# Substitutions in a nanobody designed against a DUF2845 protein

The target is a DUF2845 domain-containing protein from Alteromonadaceae.

Target sequence: MRFFGFLLFFISISALATDTTRVRNVKCKGGWVTEGTSKLEVISYCGQPKFSDITSGANMVKNEDLLFVIKRKDYIISFSGGKVTHIGMIK

Starting nanobody, numbered sequentially along the chain: EVQLQASGGGLVQPGGSLRLSCAASGITISLYYMSWYRQAPGKQREVVATILTDGETLYQDSVEGRFTISRDMAKNTVYLQMNSLKPEDTAVYFCNAINFGASYLDYWGQGTQVTVSS

Predicted starting complex, target first:
């Protein structure tokens, strides 16, 4: 079936090691994103992420990595407890 | 021409309620991220609540549980229901629309004053 080929392709993408360059900030249409920016602000400024990966931390602290496309560049923005902790530009 | 008409502000006692309305013309609000911002004297404008194109809602921590953003697509209007109002909610409130599609534009309404004092 042609649809099973697409599922294998998704699995291969998720297995890729992501090589990123850390940046201090990124400008979205609605405003600047820096470490400490809230998830509300990031979504309001930059739009909905292309992909999300939610990782649960100890003591009920939610950790998330969200993939954004900003000015045709891909960024992984990492959150802990709903606040930005890391911004990585994908090469 | 796109217009966002914010209304419903006023003077209210602590613990009171207000409902803000943002009537939109020239755009279809379901295609836009619709947000409420506020600006207190001497402070930077800050986002309070956002409703996404799919209807998901996001809130600033200080207002979550007290404020509710909603929309009526038949009236092309976004609302902010503000309950349990506190003096720190005193600000000018602004309606904002952003489209993140291929031809994205952002729009701002005029502000409506909310004052919470005894």
């Amino acid at each position: 079936m042609r649809f099973f080929g697409f599922l294998l392709f998704f699995i291969s993408i998720s297995a890729l090691a992501t090589d990123t360059t850390r940046v201090r900030n990124v400008k979205c249409k609605g405003g600047w994103v820096t470490e400490g920016t809230s998830k509300l602000e990031v979504i309001s400024y930059c739009g909905q992420p292309k992909f999300s990966d939610i990782t649960s931390g100890a003591n009920m602290v939610k950790n998330e990595d969200l993939l954004f496309v900003i000015k045709r560049k891909d960024y992984i923005i990492s959150f802990s407890g709903g606040k930005v902790t890391h911004i990585g530009m994908i090469k | 021409e796109v217009q966002l008409q914010a209304s419903g502000g006023g003077l209210v006692q602590p613990g009171g309620s207000l409902r803000l309305s943002c009537a939109a013309s020239g755009i279809t609000i379901s295609l836009y991220y619709m947000s409420w911002y506020r600006q207190a004297p001497g402070k930077q404008r800050e986002v309070v609540a956002t409703i996404l194109t799919d209807g998901e809602t996001l809130y600033q921590d200080s207002v979550e549980g007290r404020f509710t953003i909603s929309r009526d697509m038949a009236k092309n209007t976004v609302y902010l229901q503000m309950n349990s109002l506190k003096p720190e909610d005193t600000a000018v409130y602004f309606c904002n629309a952003i489209n993140f599609g291929a031809s994205y534009l952002d729009y701002w309404g005029q502000g409506t004053q909310v004052t919470v004092s005894s």

Every structure and every effect on binding here is a computer prediction, presumably a fair guess but never a measurement.

## Mutant 1

What happens on changing the binder's phenylalanine 100 to tyrosine? This CDR3 ring rests against the target's Tyr45, Cys46 and Gly47.

The predicted effect is negative, and the starting sequence remains the working design. No reliable binding arrangement emerges. Perhaps the added hydroxyl lacks room or a hydrogen-bond partner.

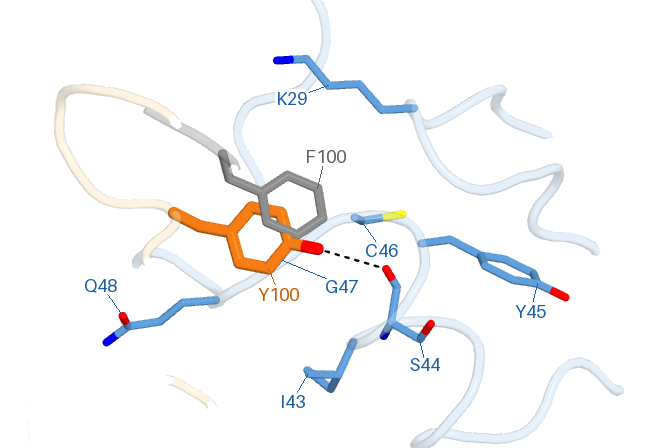
Phenylalanine 100 to tyrosine near target Tyr45, Cys46 and Gly47, with the old side chain gray, the new one orange and target residues blue. These views use one predicted model apiece and draw its polar contacts as dashes; the text follows the consensus of the predictions, so the two can differ.

## Mutant 2

What about tyrosine 33 to phenylalanine with aspartate 54 to asparagine? Tyr33, in CDR1, lies against the target's Ile43, Gly47 and Gln48 and hydrogen-bonds to the Gln48 backbone. Asp54, in CDR2, only grazes Gln48.

The calculation favors the pair, which enters the working design. Phe33 keeps all three packing partners without the hydrogen bond, and Asn54 remains peripheral. That bond seems dispensable, though either substitution could supply the gain.

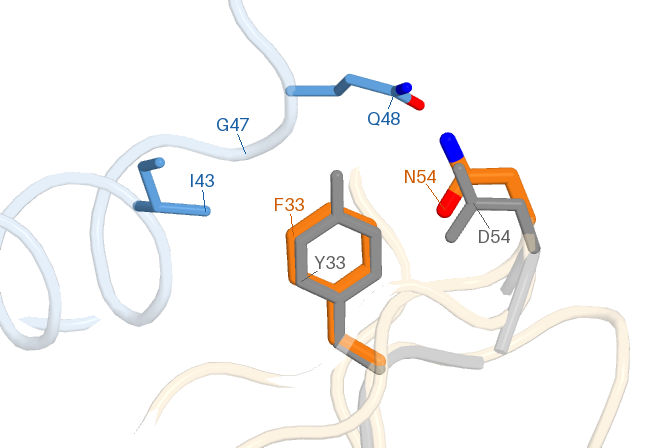
Tyrosine 33 to phenylalanine and aspartate 54 to asparagine, with target Ile43, Gly47 and Gln48.

## Mutant 3

How does asparagine 99 to glutamine fare? This CDR3 residue just brushes the target's Lys29.

It is far inferior by the score and is discarded. The complex cannot be placed with confidence. So faint a contact does not explain this; Asn99 may instead help shape the loop carrying Phe100.

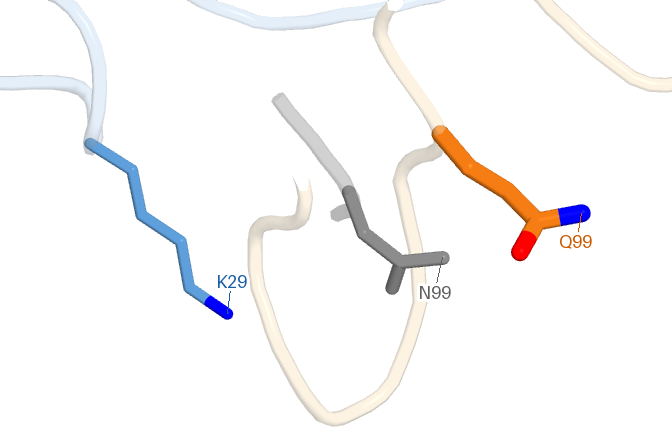
Asparagine 99 to glutamine, with target Lys29.

## Mutant 4

What follows from tyrosine 59 to leucine? Tyr59, in CDR2, hardly reaches the target's Leu40.

The predicted effect is positive, so Leu59 joins the working design. It is equally marginal, but the binder's Tyr37 now meets the target's Tyr45. The benefit may be indirect, through a small change in how the nanobody sits.

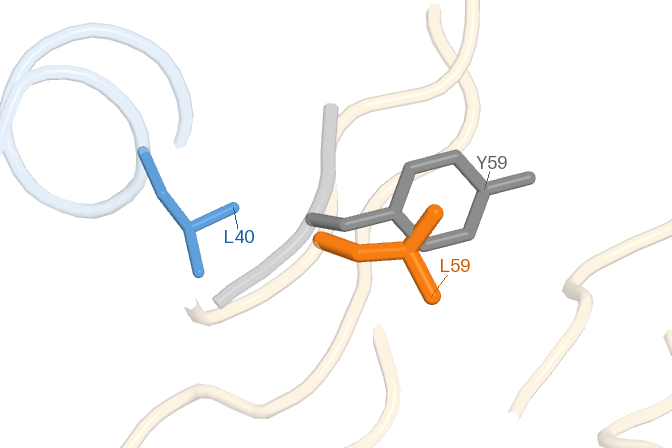
Tyrosine 59 to leucine, with target Leu40.

## Mutant 5

Suppose CDR3 takes isoleucine 98 to valine and serine 103 to aspartate: what then? Ile98 leans on the target's Lys29, while Ser103 has no consistent partner.

This mutant is superior by the score and becomes the working design. Neither new residue touches the target steadily. The binder also loses Tyr37's contact with target Tyr45 and Tyr104's backbone hydrogen bond to target Lys29. The contacts leave the gain unexplained.

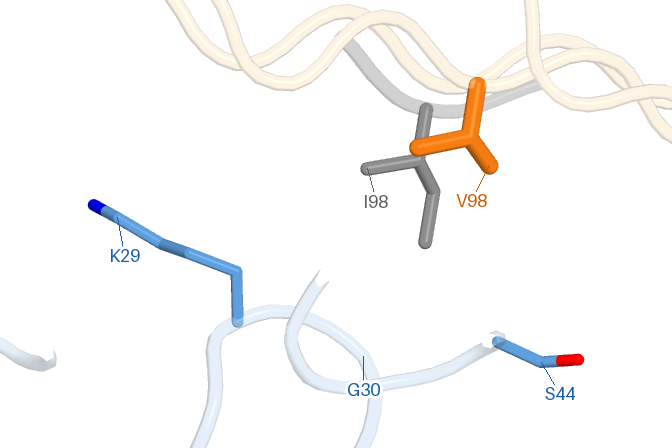
Isoleucine 98 to valine, with target Lys29, Gly30 and Ser44.

## Mutant 6

What comes of phenylalanine 33 to leucine with leucine 52 to histidine? Phe33 covers the target's Ile43, Gly47 and Gln48, and Leu52 in CDR2 also meets Ile43.

The calculation strongly disfavors the pair, which is dropped. It yields no trustworthy pose. Losing a flat ring or putting a polar group beside Ile43 could each spoil this greasy contact.

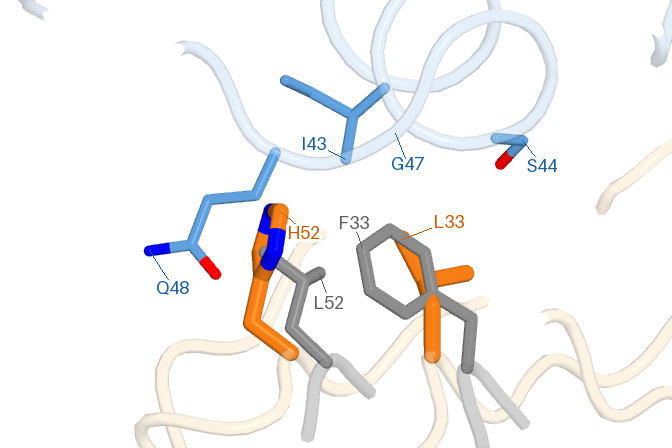
Phenylalanine 33 to leucine and leucine 52 to histidine, with target Ile43, Gly47 and Gln48.

## Mutant 7

How about leucine 58 to isoleucine alongside phenylalanine 100 to tyrosine? Leu58, in CDR2, sits against Leu40 and Ile43 on the target's helix; Phe100 meets target Tyr45, Cys46 and Gly47.

The predicted effect is strongly negative, and neither is kept. The docking is uncertain. Tyr100 was already unfavorable alone, so we cannot tell what isoleucine's different branching costs.

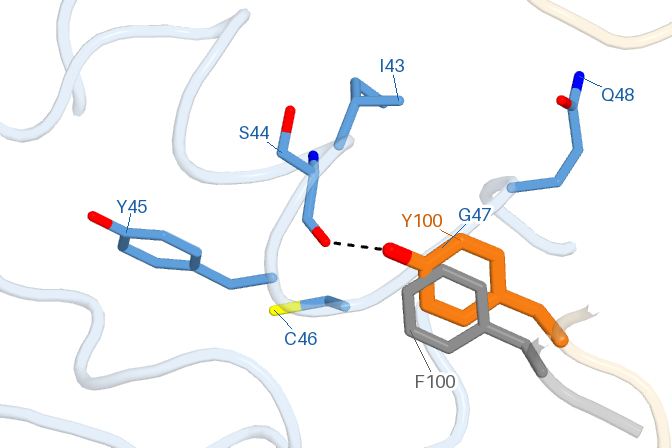
Phenylalanine 100 to tyrosine, with target Tyr45, Cys46 and Gly47.

## Mutant 8

What if two starting residues return, through phenylalanine 33 to tyrosine and valine 98 to isoleucine? Phe33 touches the target's Ile43, Gly47 and Gln48; Val98 has no regular contact.

By the score this is much inferior, and the working design stands. Tyr33 regains its hydrogen bond to the Gln48 backbone but packs only against Gly47. The binder's Ile98 and Tyr37 again reach target Lys29 and Tyr45, respectively. These recovered contacts may not repay the packing lost at position 33.

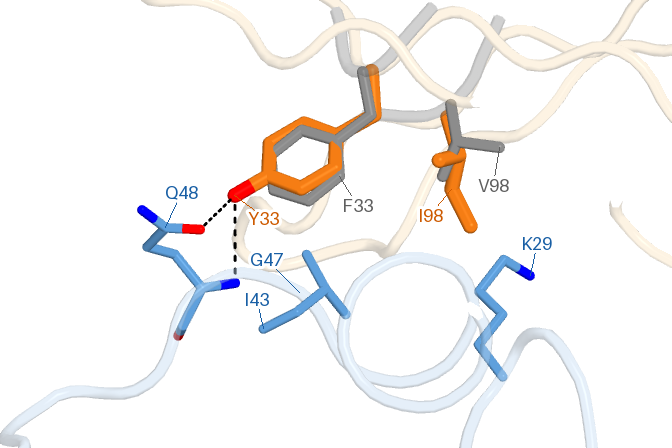
Phenylalanine 33 to tyrosine and valine 98 to isoleucine, with target Lys29, Ile43, Gly47 and Gln48.

## Mutant 9

What does leucine 58 to serine do? Leu58 bridges the target's Leu40 and Ile43.

Serine is heavily disfavored by the calculation, so leucine stays. No convincing complex forms in the prediction. Leu40 and Ile43 lie a helical turn apart, forming a hydrophobic ridge that a short, polar side chain probably cannot cover.

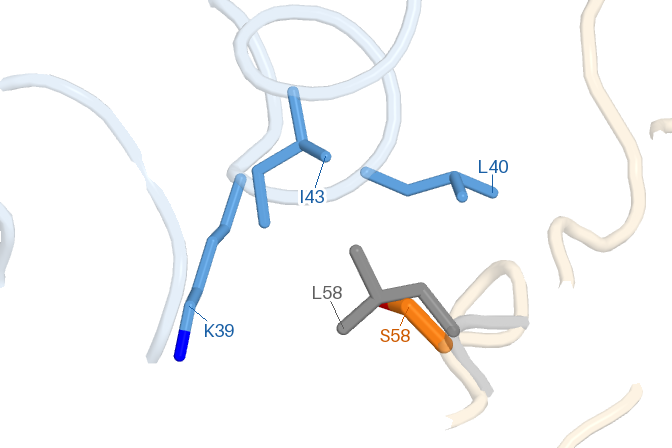
Leucine 58 to serine, with target Lys39, Leu40 and Ile43.

## Mutant 10

And leucine 58 to glycine with phenylalanine 100 to isoleucine? The old residues contact the target's Leu40 and Ile43, and its Tyr45, Cys46 and Gly47, respectively.

The predicted effect is sharply negative, and both are set aside. The binder's position is unresolved. Glycine removes one hydrophobic side chain and isoleucine replaces a flat ring with a branched shape; either might be enough.

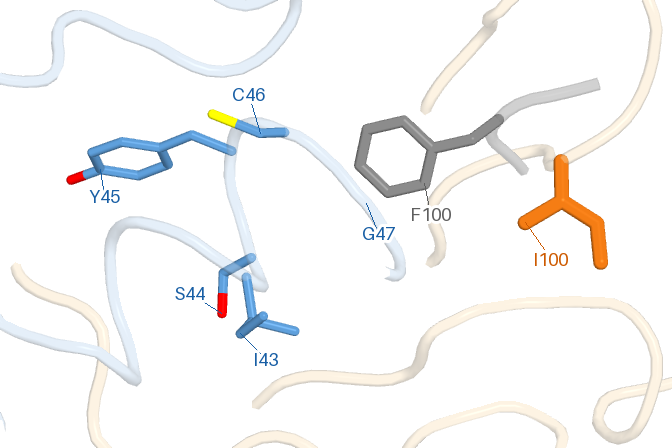
Phenylalanine 100 to isoleucine, overlaid on the earlier design's pose, with target Tyr45, Cys46 and Gly47.

## Mutant 11

Where does tyrosine 104 to glutamate lead? This CDR3 ring lies against the target's Lys29.

The predicted effect is about neutral, and Tyr104 is retained. Glu104 hydrogen-bonds to Lys29 through its own backbone, with no salt bridge despite the opposite charges. The binder's Val98 now packs against that lysine, possibly making up for the missing ring.

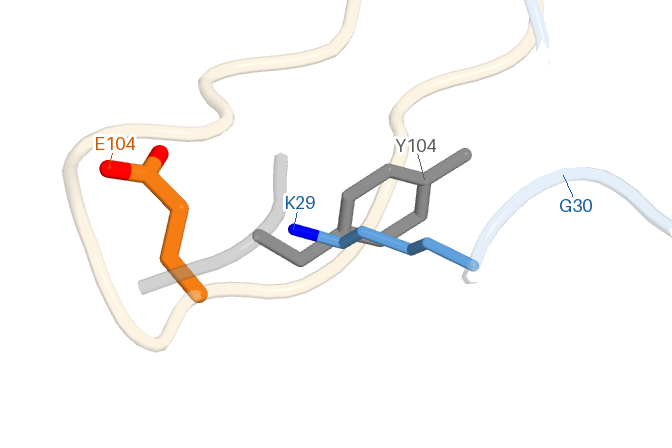
Tyrosine 104 to glutamate, with target Lys29 and Gly30.

## Mutant 12

What results from asparagine 54 to tyrosine plus leucine 58 to lysine? Asn54 skims the target's Gln48, while Leu58 covers its Leu40 and Ile43.

The mutant proves far inferior by the score and is left behind. It has no dependable pose. Lysine would bring charge to a hydrophobic ridge near the target's Lys39, a plausible cause, though the bulky Tyr54 may contribute.

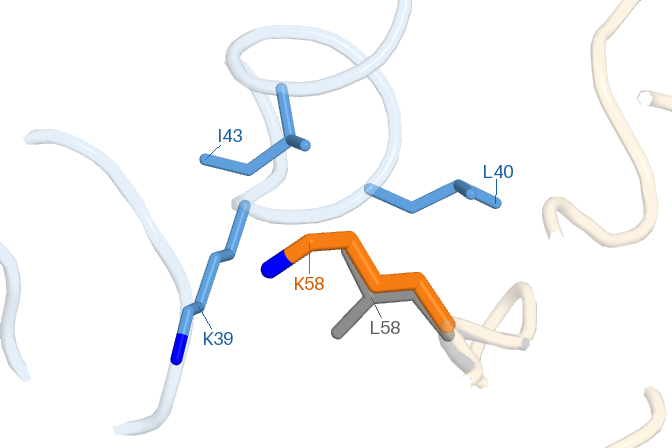
Leucine 58 to lysine, overlaid on the earlier design's pose, with target Lys39, Leu40 and Ile43.

## Mutant 13

What happens in CDR1 with phenylalanine 33 to tryptophan and serine 35 to arginine? Phe33 rests on the target's Ile43, Gly47 and Gln48; Ser35 only just reaches its Ser44.

The calculation strongly disfavors them, and neither carries forward. It settles on no clear binding mode. Both side chains grow, so crowding against the target is a reasonable suspicion.

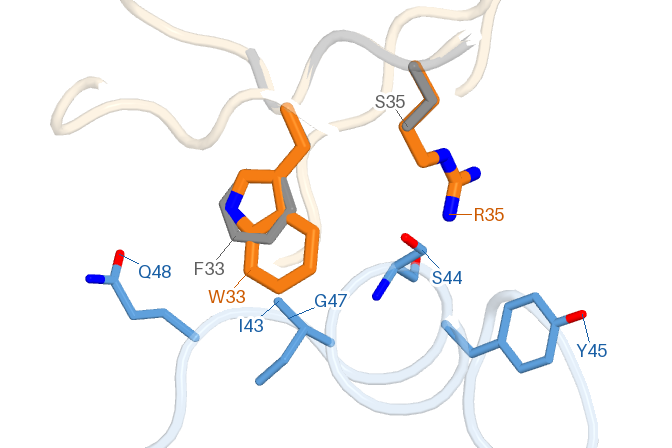
Phenylalanine 33 to tryptophan and serine 35 to arginine, overlaid on the earlier design's pose, with target Ile43, Ser44, Gly47 and Gln48.

## Mutant 14

How do phenylalanine 33 to tyrosine and tyrosine 104 to threonine fare together? Phe33 meets the target's Ile43, Gly47 and Gln48, and Tyr104 its Lys29.

Their predicted effect is very negative, leaving the working design unchanged. Tyr33 hydrogen-bonds to the Gln48 backbone but loses Ile43. Thr104 hydrogen-bonds to Lys29 through backbone and side chain, and the binder's Phe100 also reaches that lysine. The added polar contacts apparently fail to offset lost packing.

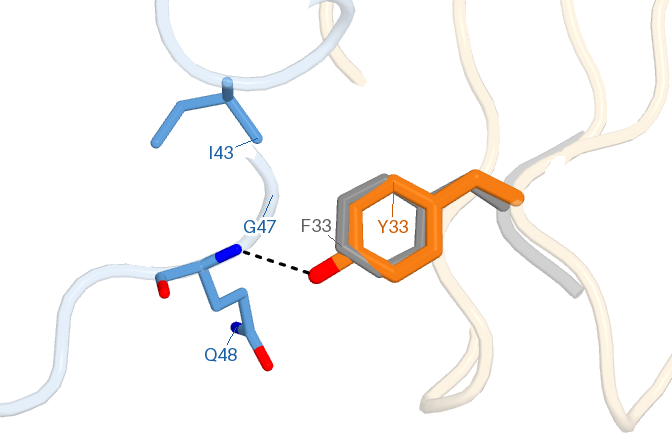
Phenylalanine 33 to tyrosine, with target Ile43, Gly47 and Gln48.

## Mutant 15

What about threonine 50 to serine with leucine 59 to methionine, both in CDR2? Thr50 hydrogen-bonds to the target's Ser44, and Leu59 grazes its Leu40.

The pair is markedly inferior by the score and is not adopted. Both contacts survive, so they do not account for the large drop. Threonine's methyl might steady its hydroxyl, but Met59 could equally be responsible.

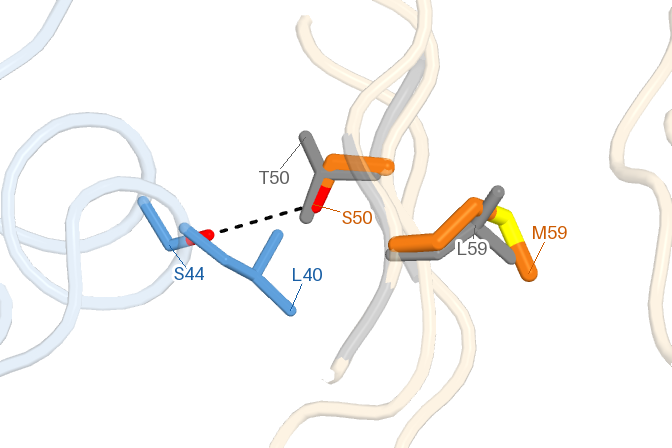
Threonine 50 to serine and leucine 59 to methionine, with target Leu40 and Ser44.

## Mutant 16

What does threonine 50 to aspartate bring? Thr50's partner is Ser44, on the target's helix.

It is strongly disfavored by the calculation, and threonine remains. No credible pose is found. Aspartate can accept hydrogen bonds, but shielding its charge from water beside the target's Leu40 is probably costly.

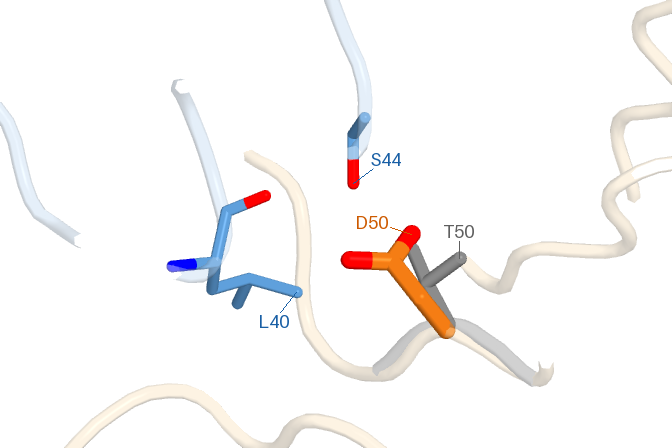
Threonine 50 to aspartate, overlaid on the earlier design's pose, with target Leu40 and Ser44.

## Mutant 17

What follows from threonine 50 to lysine with tyrosine 104 to isoleucine? Thr50 hydrogen-bonds to the target's Ser44, and Tyr104 leans on its Lys29.

The predicted effect is heavily negative, so both are dropped. Lys50 keeps the hydrogen bond and presses against target Leu40, Ile43 and Ser44, while Ile104 has no lasting contact. The binder's Phe33, Val47 and Leu52 lose target Gly47, Glu41 and Ile43, respectively. Its Leu58 reaches target Lys39, and its Glu56 forms a salt bridge with that lysine but nears the like-charged target Glu64. The long Lys50 may push the interface out of register.

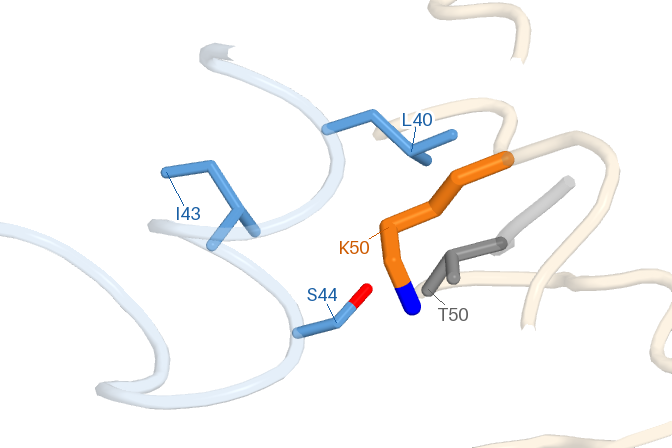
Threonine 50 to lysine, with target Leu40, Ile43 and Ser44.

## Mutant 18

And phenylalanine 33 to aspartate with threonine 50 to isoleucine? Phe33 covers the target's Ile43, Gly47 and Gln48; Thr50 hydrogen-bonds to its Ser44.

The score rates this far inferior, and the working design holds. Asp33 scarcely reaches Gly47 and Gln48, while Ile50 packs against target Leu40, Ile43 and Ser44 without the hydrogen bond. The binder's Leu52 shifts from Ile43 to Gln48, which its Thr53 now hydrogen-bonds. Binder Leu58 loses Leu40, and binder Asp61 loses a salt bridge with target Lys83. Either substitution could drive this rearrangement.

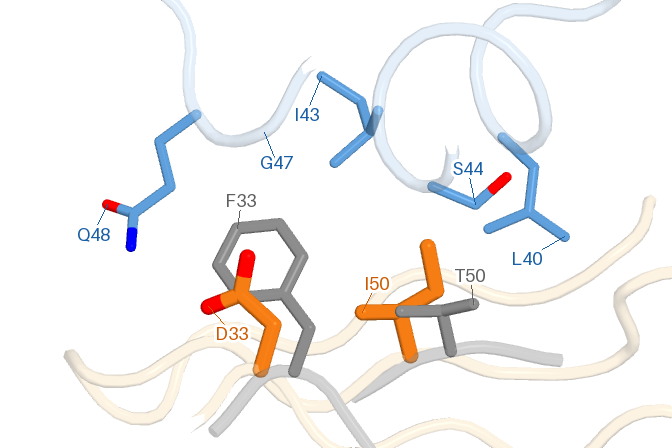
Threonine 50 to isoleucine and phenylalanine 33 to aspartate, with target Leu40, Ile43, Ser44, Gly47 and Gln48.

## Mutant 19

What does phenylalanine 33 to tyrosine do alone? Phe33 lies against the target's Ile43, Gly47 and Gln48.

The calculation disfavors it, so phenylalanine stays. Tyr33 keeps Ile43 and Gly47 and hydrogen-bonds to the Gln48 backbone, but no longer packs against Gln48. This isolates a preference for phenylalanine, perhaps because satisfying the hydroxyl pulls the ring from its best seat.

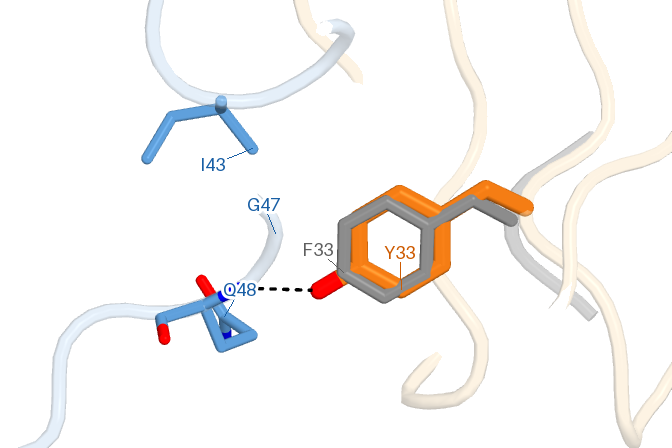
Phenylalanine 33 to tyrosine, with target Ile43, Gly47 and Gln48.

## What does this target want?

The best design is mutant 5, carrying Phe33, Asn54, Leu59, Val98 and Asp103. It is far superior to the start by the score, and its interface is predicted with confidence.

Final sequence: EVQLQASGGGLVQPGGSLRLSCAASGITISLYFMSWYRQAPGKQREVVATILTNGETLLQDSVEGRFTISRDMAKNTVYLQMNSLKPEDTAVYFCNAVNFGADYLDYWGQGTQVTVSS

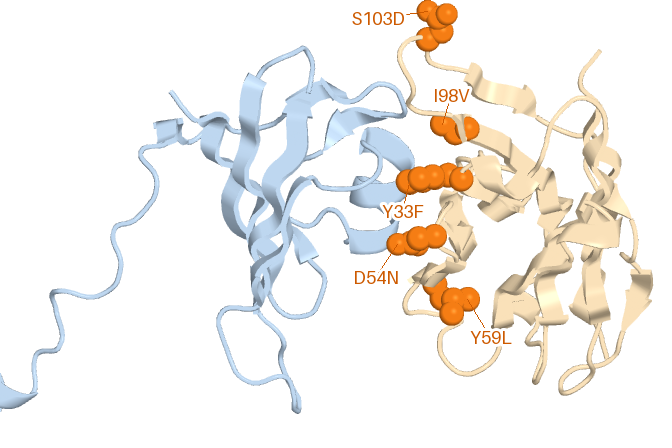
The final complex, with the target pale blue, the binder pale orange and side chains that differ from the start as orange spheres.

The predictions favor hydrophobic cover for the target's helix and adjoining loop. On the binder, that means Leu58 against Leu40 and Ile43, Leu52 against Ile43, and phenylalanines at 33, over Ile43, Gly47 and Gln48, and at 100, over Tyr45, Cys46 and Gly47. Among these, the small, neutral Thr50 hydrogen-bonds to target Ser44. The framework adds Val47 against target Leu40 and Glu41 and Asp61 paired with target Lys83, though neither is tested by substitution.

At the edge, the predictions favor leucine over tyrosine at binder position 59 and tolerate either tyrosine or glutamate at 104, beside target Lys29. They argue against a hydroxyl on either phenylalanine, a small polar residue at 58, a charge at 50 and lengthening Asn99. In these predictions, an extra hydrogen bond is generally a poor trade for well-seated packing.